Side chains at the interface of a minibinder and a hydrogenase maturation protease

The binder covers a surface of helices and loops on the hydrogenase maturation protease of a Euryarchaeota archaeon, where hydrophobic side chains lie among polar and charged ones.

Target sequence: MICMSRKKLLVLGIGNPILSDDAVGILAAREIRNRNIPGVDVEELSASGIEVMEVMLDREKVVIVDAIMLPDGHPGDVFILREEDFLKTVHASSPHGINLPTAIALGRQTAPGRMPGEIVFIAMQVENIDTFSETLSPRIESKITGLVDTVEGELRKGSNK

Starting minibinder, 87 residues: NIVRRLIREIEEIDLDDLVDELERLRDEVRALSEDDPDKRAVLAILNVFIELAEENGGKFKEEDKRDALRMFRILEDDDFDDVFERQ

The two are predicted to dock like this:
């Protein structure tokens, strides 16, 4: 049986495009897609940890892009977390159902040969996820290109092998 | 195959009954031989979703049912791929 080909590199934008800065991961993923980087799939999800984990299957490397709201965070700051680091945080992407750290752990228990070897979480500190709006706050909008460059830089580390 | 049977049973279970039925299915799977190739993986999935329901007041949302089915389908596909060789 011929398997539908998944590319080895995935950028996964997570967020909600109608809640202001909660769209930043989605918008960053769209810009990565527009850059037409060879060997990279792009997906956009507003979904549970299980759905997020499912799109990771059969990849070598996944870069997840999302918003974050830390109590002392500065809007526009970008954090790069490796799997071992973000598995320790309460700021996982899904607010409902199975959280992403639990979903990843379950995937590694149930389908270990299909889970990617490398998962990187790139998050931007935002300031407004409570407003019903399709627009980013001006501060976050001014910094999104830097976020996209960071994501592309991370993708190129994998492709230099 | 226990995984295929679980998928069919869970698809037919009403959301209101799902927690109790998953607990019943967990008891059935616990009774399987330790040599069953899927027992550990199936129990891992069931335990995660049963614990989720306990945290949510003993209730599932439709999303939770879909996620449980997704996990069992992922497990089914992994077993299926191991059996076939491409010609």
């Amino acid at each position: 049986m011929i398997c539908m080909s998944r590319k080895k590199l995935l950028v996964l934008g997570i967020g909600n495009p109608i809640l202001s800065d909660d769209a930043v991961g989605i918008l960053a993923a769209r810009e990565i897609r527009n850059r037409n980087i060879p060997g990279v799939d792009v997906e956009e999800l507003s979904a549970s940890g299980i759905e997020v984990m499912e799109v990771m299957l059969d990849r070598e490397k996944v870069v997840i892009v999302d918003a974050i709201m830390l109590p002392d965070g500065h809007p526009g700051d970008v954090f790069i977390l490796r799997e071992e680091d973000f598995l320790k945080t309460v700021h996982a992407s899904s607010p409902h159902g199975i959280n992403l750290p639990t979903a990843i752990a379950l995937g590694r228990q149930t389908a270990p040969g299909r889970m990617p070897g490398e998962i990187v979480f790139i998050a931007m500190q935002v300031e407004n996820i409570d407003t019903f709006s399709e627009t980013l706050s001006p501060r976050i909008e001014s910094k999104i290109t830097g976020l996209v460059d960071t994501v592309e830089g991370e993708l190129r580390k994998g492709s230099n092998k | 195959n226990i995984v295929r049977r679980l998928i069919r049973e869970i698809e037919e279970i009403d959301l209101d009954d799902l927690v109790d039925e998953l607990e019943r299915l967990r008891d059935e799977v616990r009774a399987l031989s330790e040599d069953d190739p899927d027992k550990r993986a199936v129990l891992a999935i069931l335990n995660v979703f049963i614990e989720l329901a306990e945290e949510n007041g003993g209730k599932f949302k439709e999303e939770d049912k879909r996620d449980a089915l997704r996990m069992f389908r992922i497990l089914e596909d992994d077993d299926f791929d191991d059996v076939f060789e491409r010609q």

The binder's third helix lies along target Gly97, Ile98, Thr102, Leu106 and Thr110, while its fourth mainly covers the stretch from Ser48 to Leu57. All structures and binding effects here are computed, and none is measured. Each variant is made from the current lead, initially the starting design, and compared with it. Substitutions are always in the binder.

What does D67W, in the fourth helix, do?

Prediction: It is predicted to impair binding severely. Binder Asp67 hydrogen-bonds to target Ser48 and rests against Ile50, whereas the variant has no reliable bound arrangement. Tryptophan cannot accept a hydrogen bond as the carboxylate does, and its bulk may be hard to accommodate.

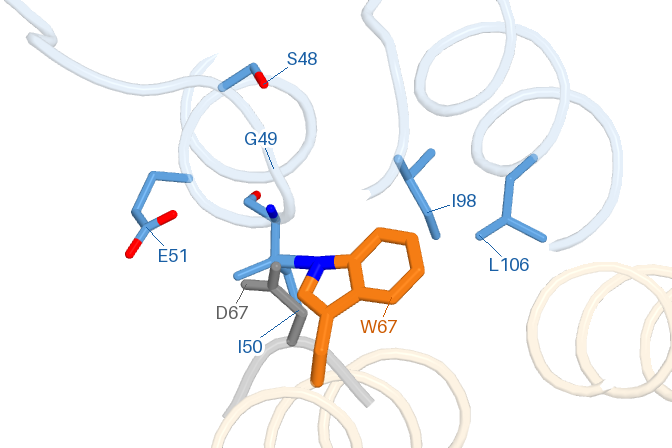
D67W near target Ser48, Ile50 and Glu51, with the old side chain gray, the new one orange and target residues blue. Only one of the repeated predictions is pictured each time, with dashes for its possible hydrogen bonds; the discussion ignores those that don't recur across predictions.

How does F49H, in the third helix, fare?

Prediction: It comes out behind. Binder Phe49 touches target Ile50 and Ile98, while histidine meets Ile98 and Thr102 with the binder docked differently. A polar ring probably suits the two isoleucines less well.

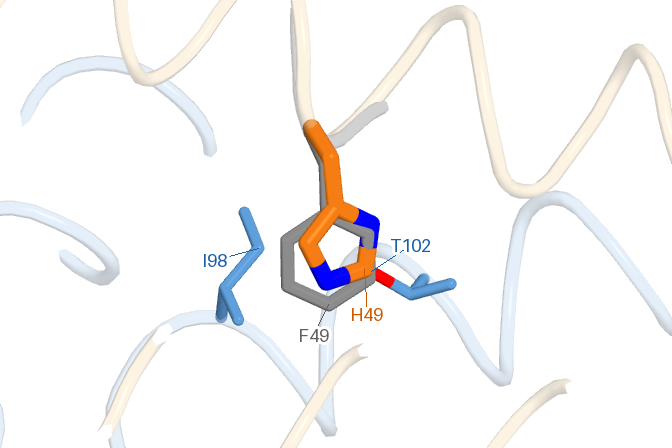
F49H with target Ile98 and Thr102, the old binder superimposed on the new pose.

What follows from A41Y, also in the third helix?

Prediction: The variant is predicted to bind far more weakly. Binder Ala41 sits against target Thr110, and with tyrosine no convincing complex emerges. A space that fits a methyl group may be too tight for a ring.

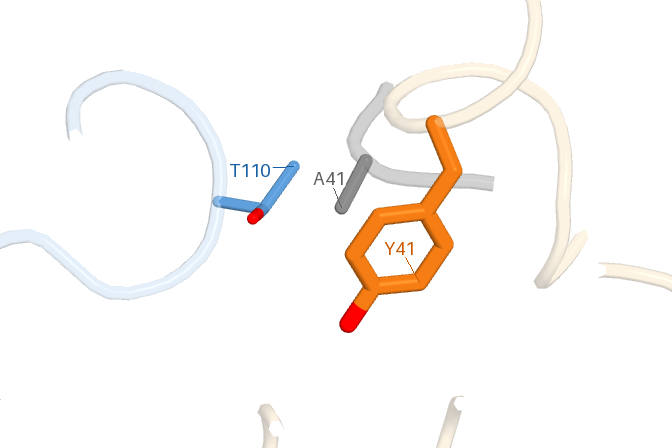
A41Y beside target Thr110.

What is the effect of R70N, in the fourth helix?

Prediction: It falls far behind. Binder Arg70 lies against target Ile50 and Glu51 and forms salt bridges with Glu51 and Glu54. The variant cannot be placed with confidence, plausibly because asparagine lacks both the charge and the reach to pair with these acids.

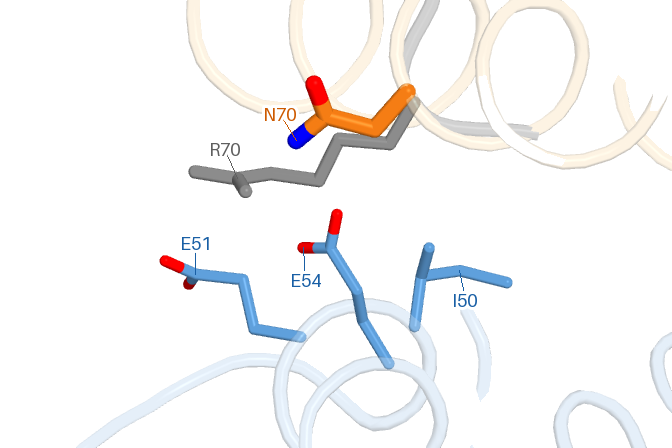
R70N overlaid on the earlier pose, with target Ile50, Glu51 and Glu54.

How does I74L, further along that helix, compare?

Prediction: Much weaker binding is expected. Binder Ile74 contacts target Glu54 and Leu57, and the leucine variant finds no dependable position. Moving the side chain's branch may spoil the fit in this design, though the contacts do not explain so large an effect.

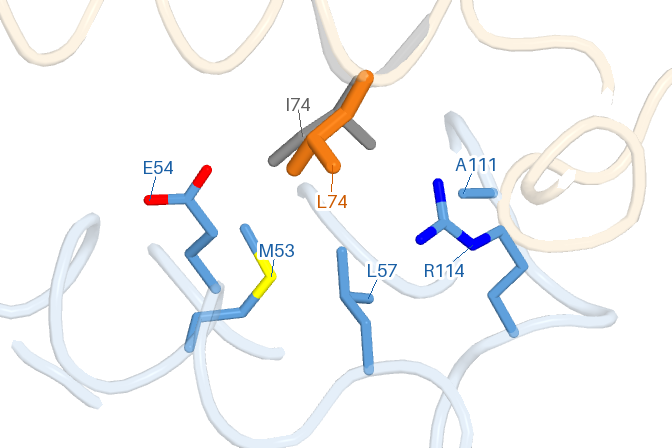
I74L overlaid on the earlier pose, with target Met53, Glu54, Leu57, Ala111 and Arg114.

What happens with I45L in the third helix and E63L in the fourth?

Prediction: The pair is predicted to impair binding. Binder Leu45 keeps isoleucine's contacts with target Leu106 and Thr110, position 63 loses a marginal contact with target Ser48, and binder Leu75 gains one with Thr110. These changes do not clearly explain the setback or assign it to either substitution.

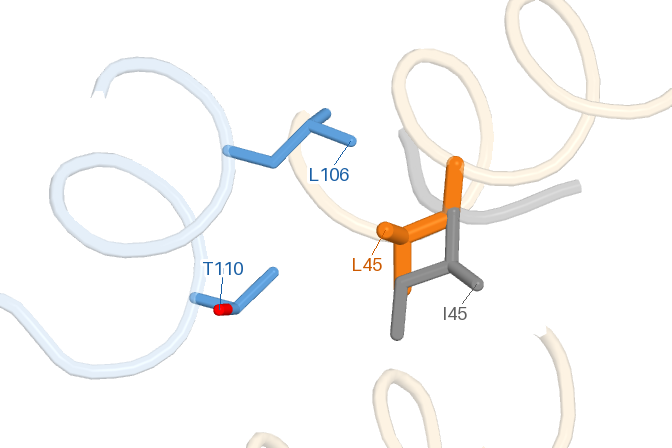
I45L with target Leu106 and Thr110.

What about I45V alone?

Prediction: Modelled binding is essentially unchanged. The shorter binder Val45 keeps target Leu106 but no longer reaches Thr110, suggesting that this second contact is dispensable here. The substitution is not kept.

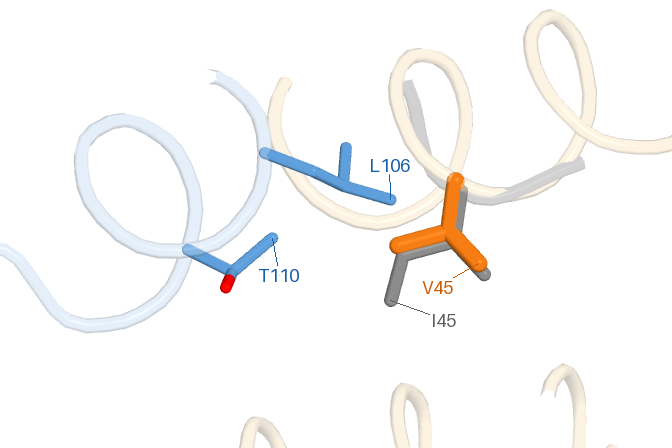
I45V with target Leu106 and Thr110.

How do E63V and R70Q fare together?

Prediction: They come out far behind. The variant has no trustworthy docking, whereas in the current lead binder Glu63 grazes target Ser48 and Arg70 pairs with target Glu51 and Glu54. Losing the positive charge would fit the R70N result, although E63V may contribute.

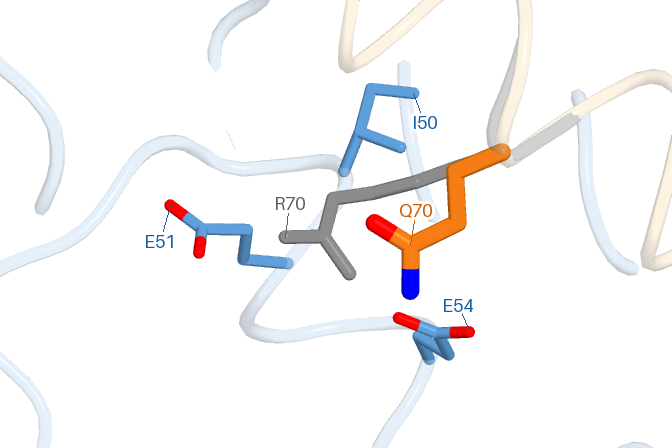
R70Q overlaid on the earlier pose, with target Ile50, Glu51 and Glu54.

What does V48R, in the third helix, do?

Prediction: It is predicted to weaken binding greatly. Binder Val48 nestles among target Ile98, Thr102 and Leu106, and with arginine the binder's placement becomes uncertain. Burying a long, charged side chain in this largely nonpolar patch is probably costly.

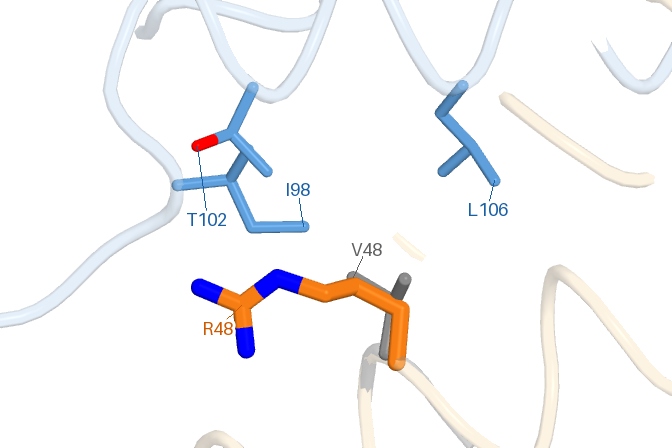
V48R with target Ile98, Thr102 and Leu106.

Where does A41L leave the design?

Prediction: It ends up far behind. Replacing the alanine that meets target Thr110 again leaves no reliable complex. Since aliphatic leucine fares like aromatic tyrosine, size is the likely problem.

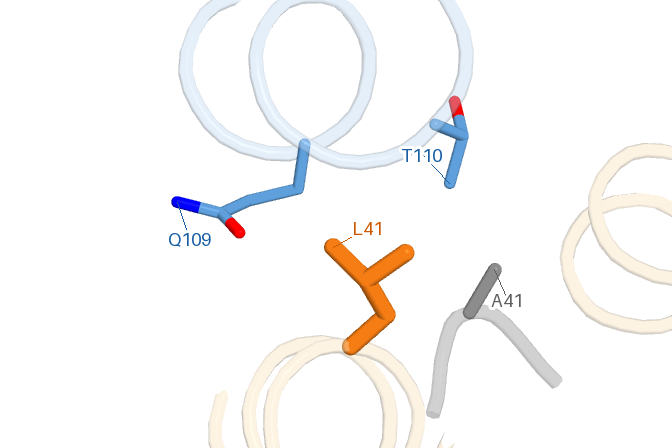
A41L near target Gln109 and Thr110.

What follows from D77E, in the fourth helix?

Prediction: It is predicted to improve binding. Binder Asp77 only brushes target Arg114, while Glu77 forms a salt bridge with it. The extra methylene presumably brings the same negative charge within reach. This variant becomes the current lead.

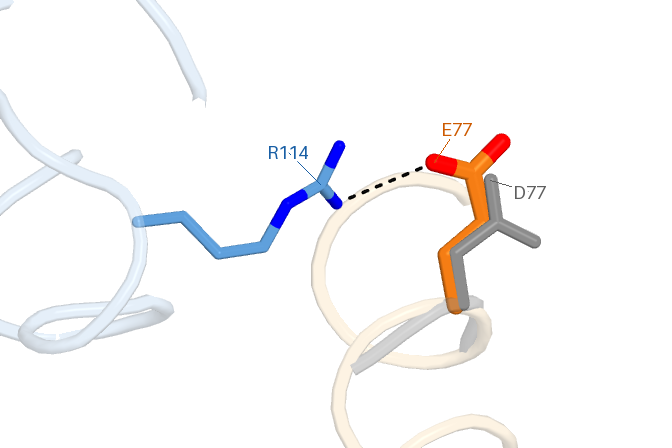
D77E beside target Arg114.

With Glu77 in place, what does I45L do by itself?

Prediction: The variant is predicted to bind much more weakly. Both side chains touch target Leu106 and Thr110, so the contacts offer no explanation. The earlier tolerance of valine hints that position 45 prefers branching next to the backbone, which leucine lacks.

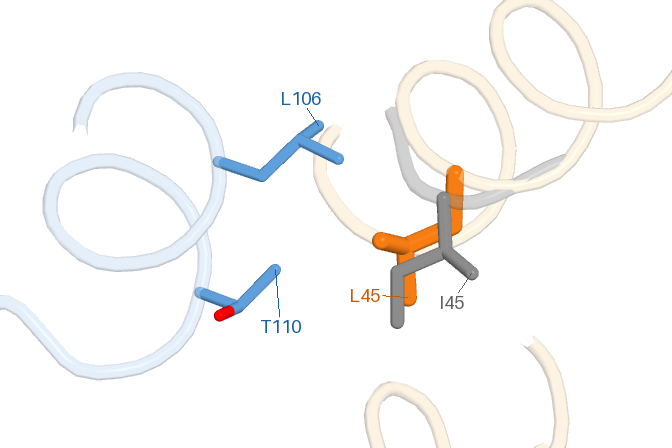
I45L beside target Leu106 and Thr110.

How does the combination of V48T and F49L compare?

Prediction: It trails the current lead by a wide margin. Binder Thr48 retains target Ile98 and Leu106 but loses Thr102. Binder Leu49 loses Ile50 and scarcely reaches Ile98, and binder Leu52 also parts from Ile98. Thinner hydrophobic packing is a likely cause, but the two substitutions cannot be separated.

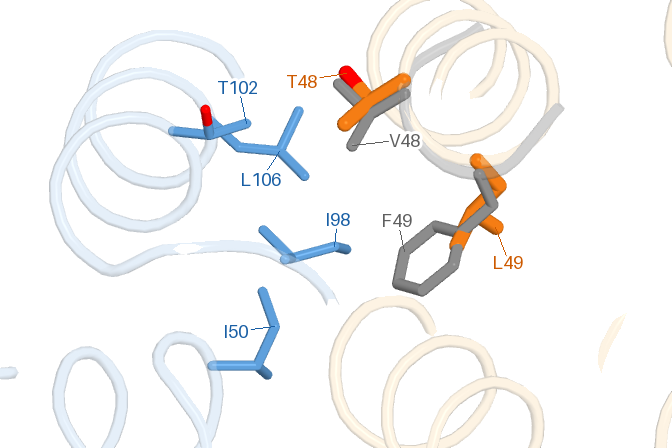
V48T and F49L with target Ile50, Ile98, Thr102 and Leu106.

What happens with V48A and A53G, both in the third helix?

Prediction: The pair comes out ahead. Of valine's three target partners, binder Ala48 keeps only Leu106, and binder Ile45 loses its own contact with Leu106. Position 53 has no lasting target contact before or after. Smaller residues might let the helix settle differently, but the contacts do not explain the gain, and neither substitution can be credited alone. Both join D77E in the current lead.

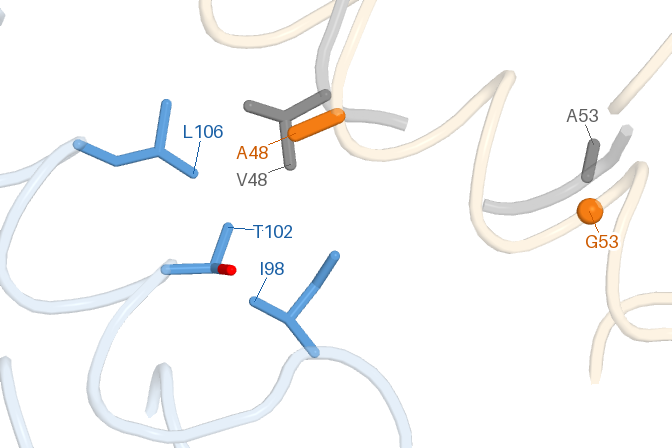
V48A and A53G, with target Ile98, Thr102 and Leu106.

What is the effect of D78V, in the fourth helix?

Prediction: Computed binding stays about level. Aspartate and valine both rest on target Ala111, although binder Leu75 loses the contact with Thr110 that it has in the current lead. The charge at position 78 seems inessential, and Asp78 stays.

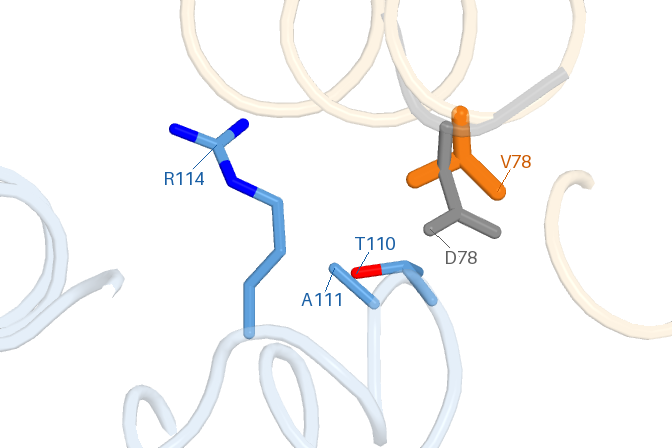
D78V with target Thr110, Ala111 and Arg114.

How do A68V and I74L, both in the fourth helix, fare?

Prediction: They make little difference to expected binding. Binder position 68 makes no stable target contact either way. Binder Leu74 keeps target Leu57 and trades Glu54 for Met53 and Ala111. The contrast with I74L alone suggests that context matters, whether through A68V or the substitutions adopted since. Neither change is kept.

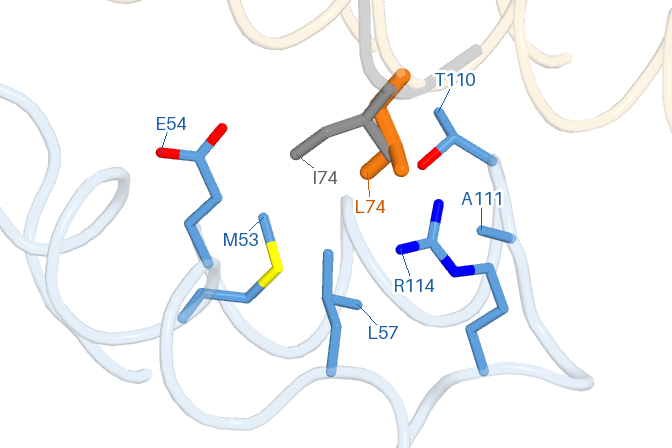
I74L with target Met53, Glu54, Leu57 and Ala111.

The best design overall carries V48A, A53G and D77E. It is predicted to bind far more tightly than the starting design, with a confidently modelled interface.

Final sequence: NIVRRLIREIEEIDLDDLVDELERLRDEVRALSEDDPDKRAVLAILNAFIELGEENGGKFKEEDKRDALRMFRILEEDDFDDVFERQ

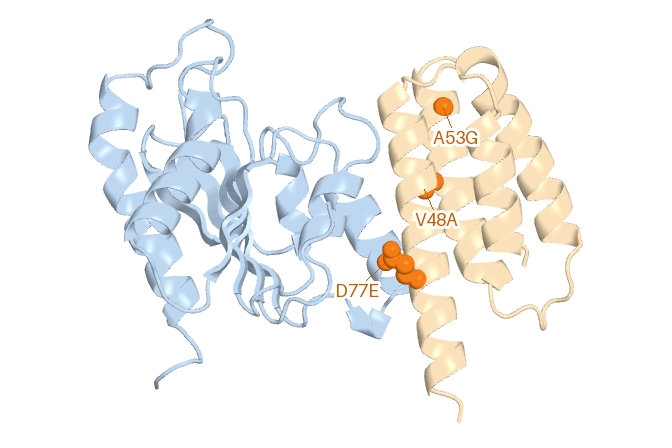
The final complex, with the target pale blue, the binder pale orange and side chains that differ from the start as orange spheres.

For this target, the predictions favor a hydrophobic center with well-placed polar partners around it. On the binder's third helix, that means a small Ala41 and a beta-branched residue at 45 near target Thr110, Phe49 against Ile50 and Ile98, and Leu52 over Gly97 and Ile98. Alanine at 48, facing target Leu106, is favored in combination with glycine at 53.

On the fourth helix, binder Met71, which like Leu52 is never varied, spans target Ile50, Met53, Leu106 and Thr110, while Ile74 covers Glu54 and Leu57. The favored polar residues are binder Asp67 for target Ser48, Arg70 for Glu51 and Glu54, and Glu77 for Arg114. The predictions argue against bulk at 41 or 67, arginine at 48, histidine at 49 and a neutral residue at 70. They also advise care in swapping isoleucine for leucine, which is disfavored at 45 and depends on the surrounding design at 74.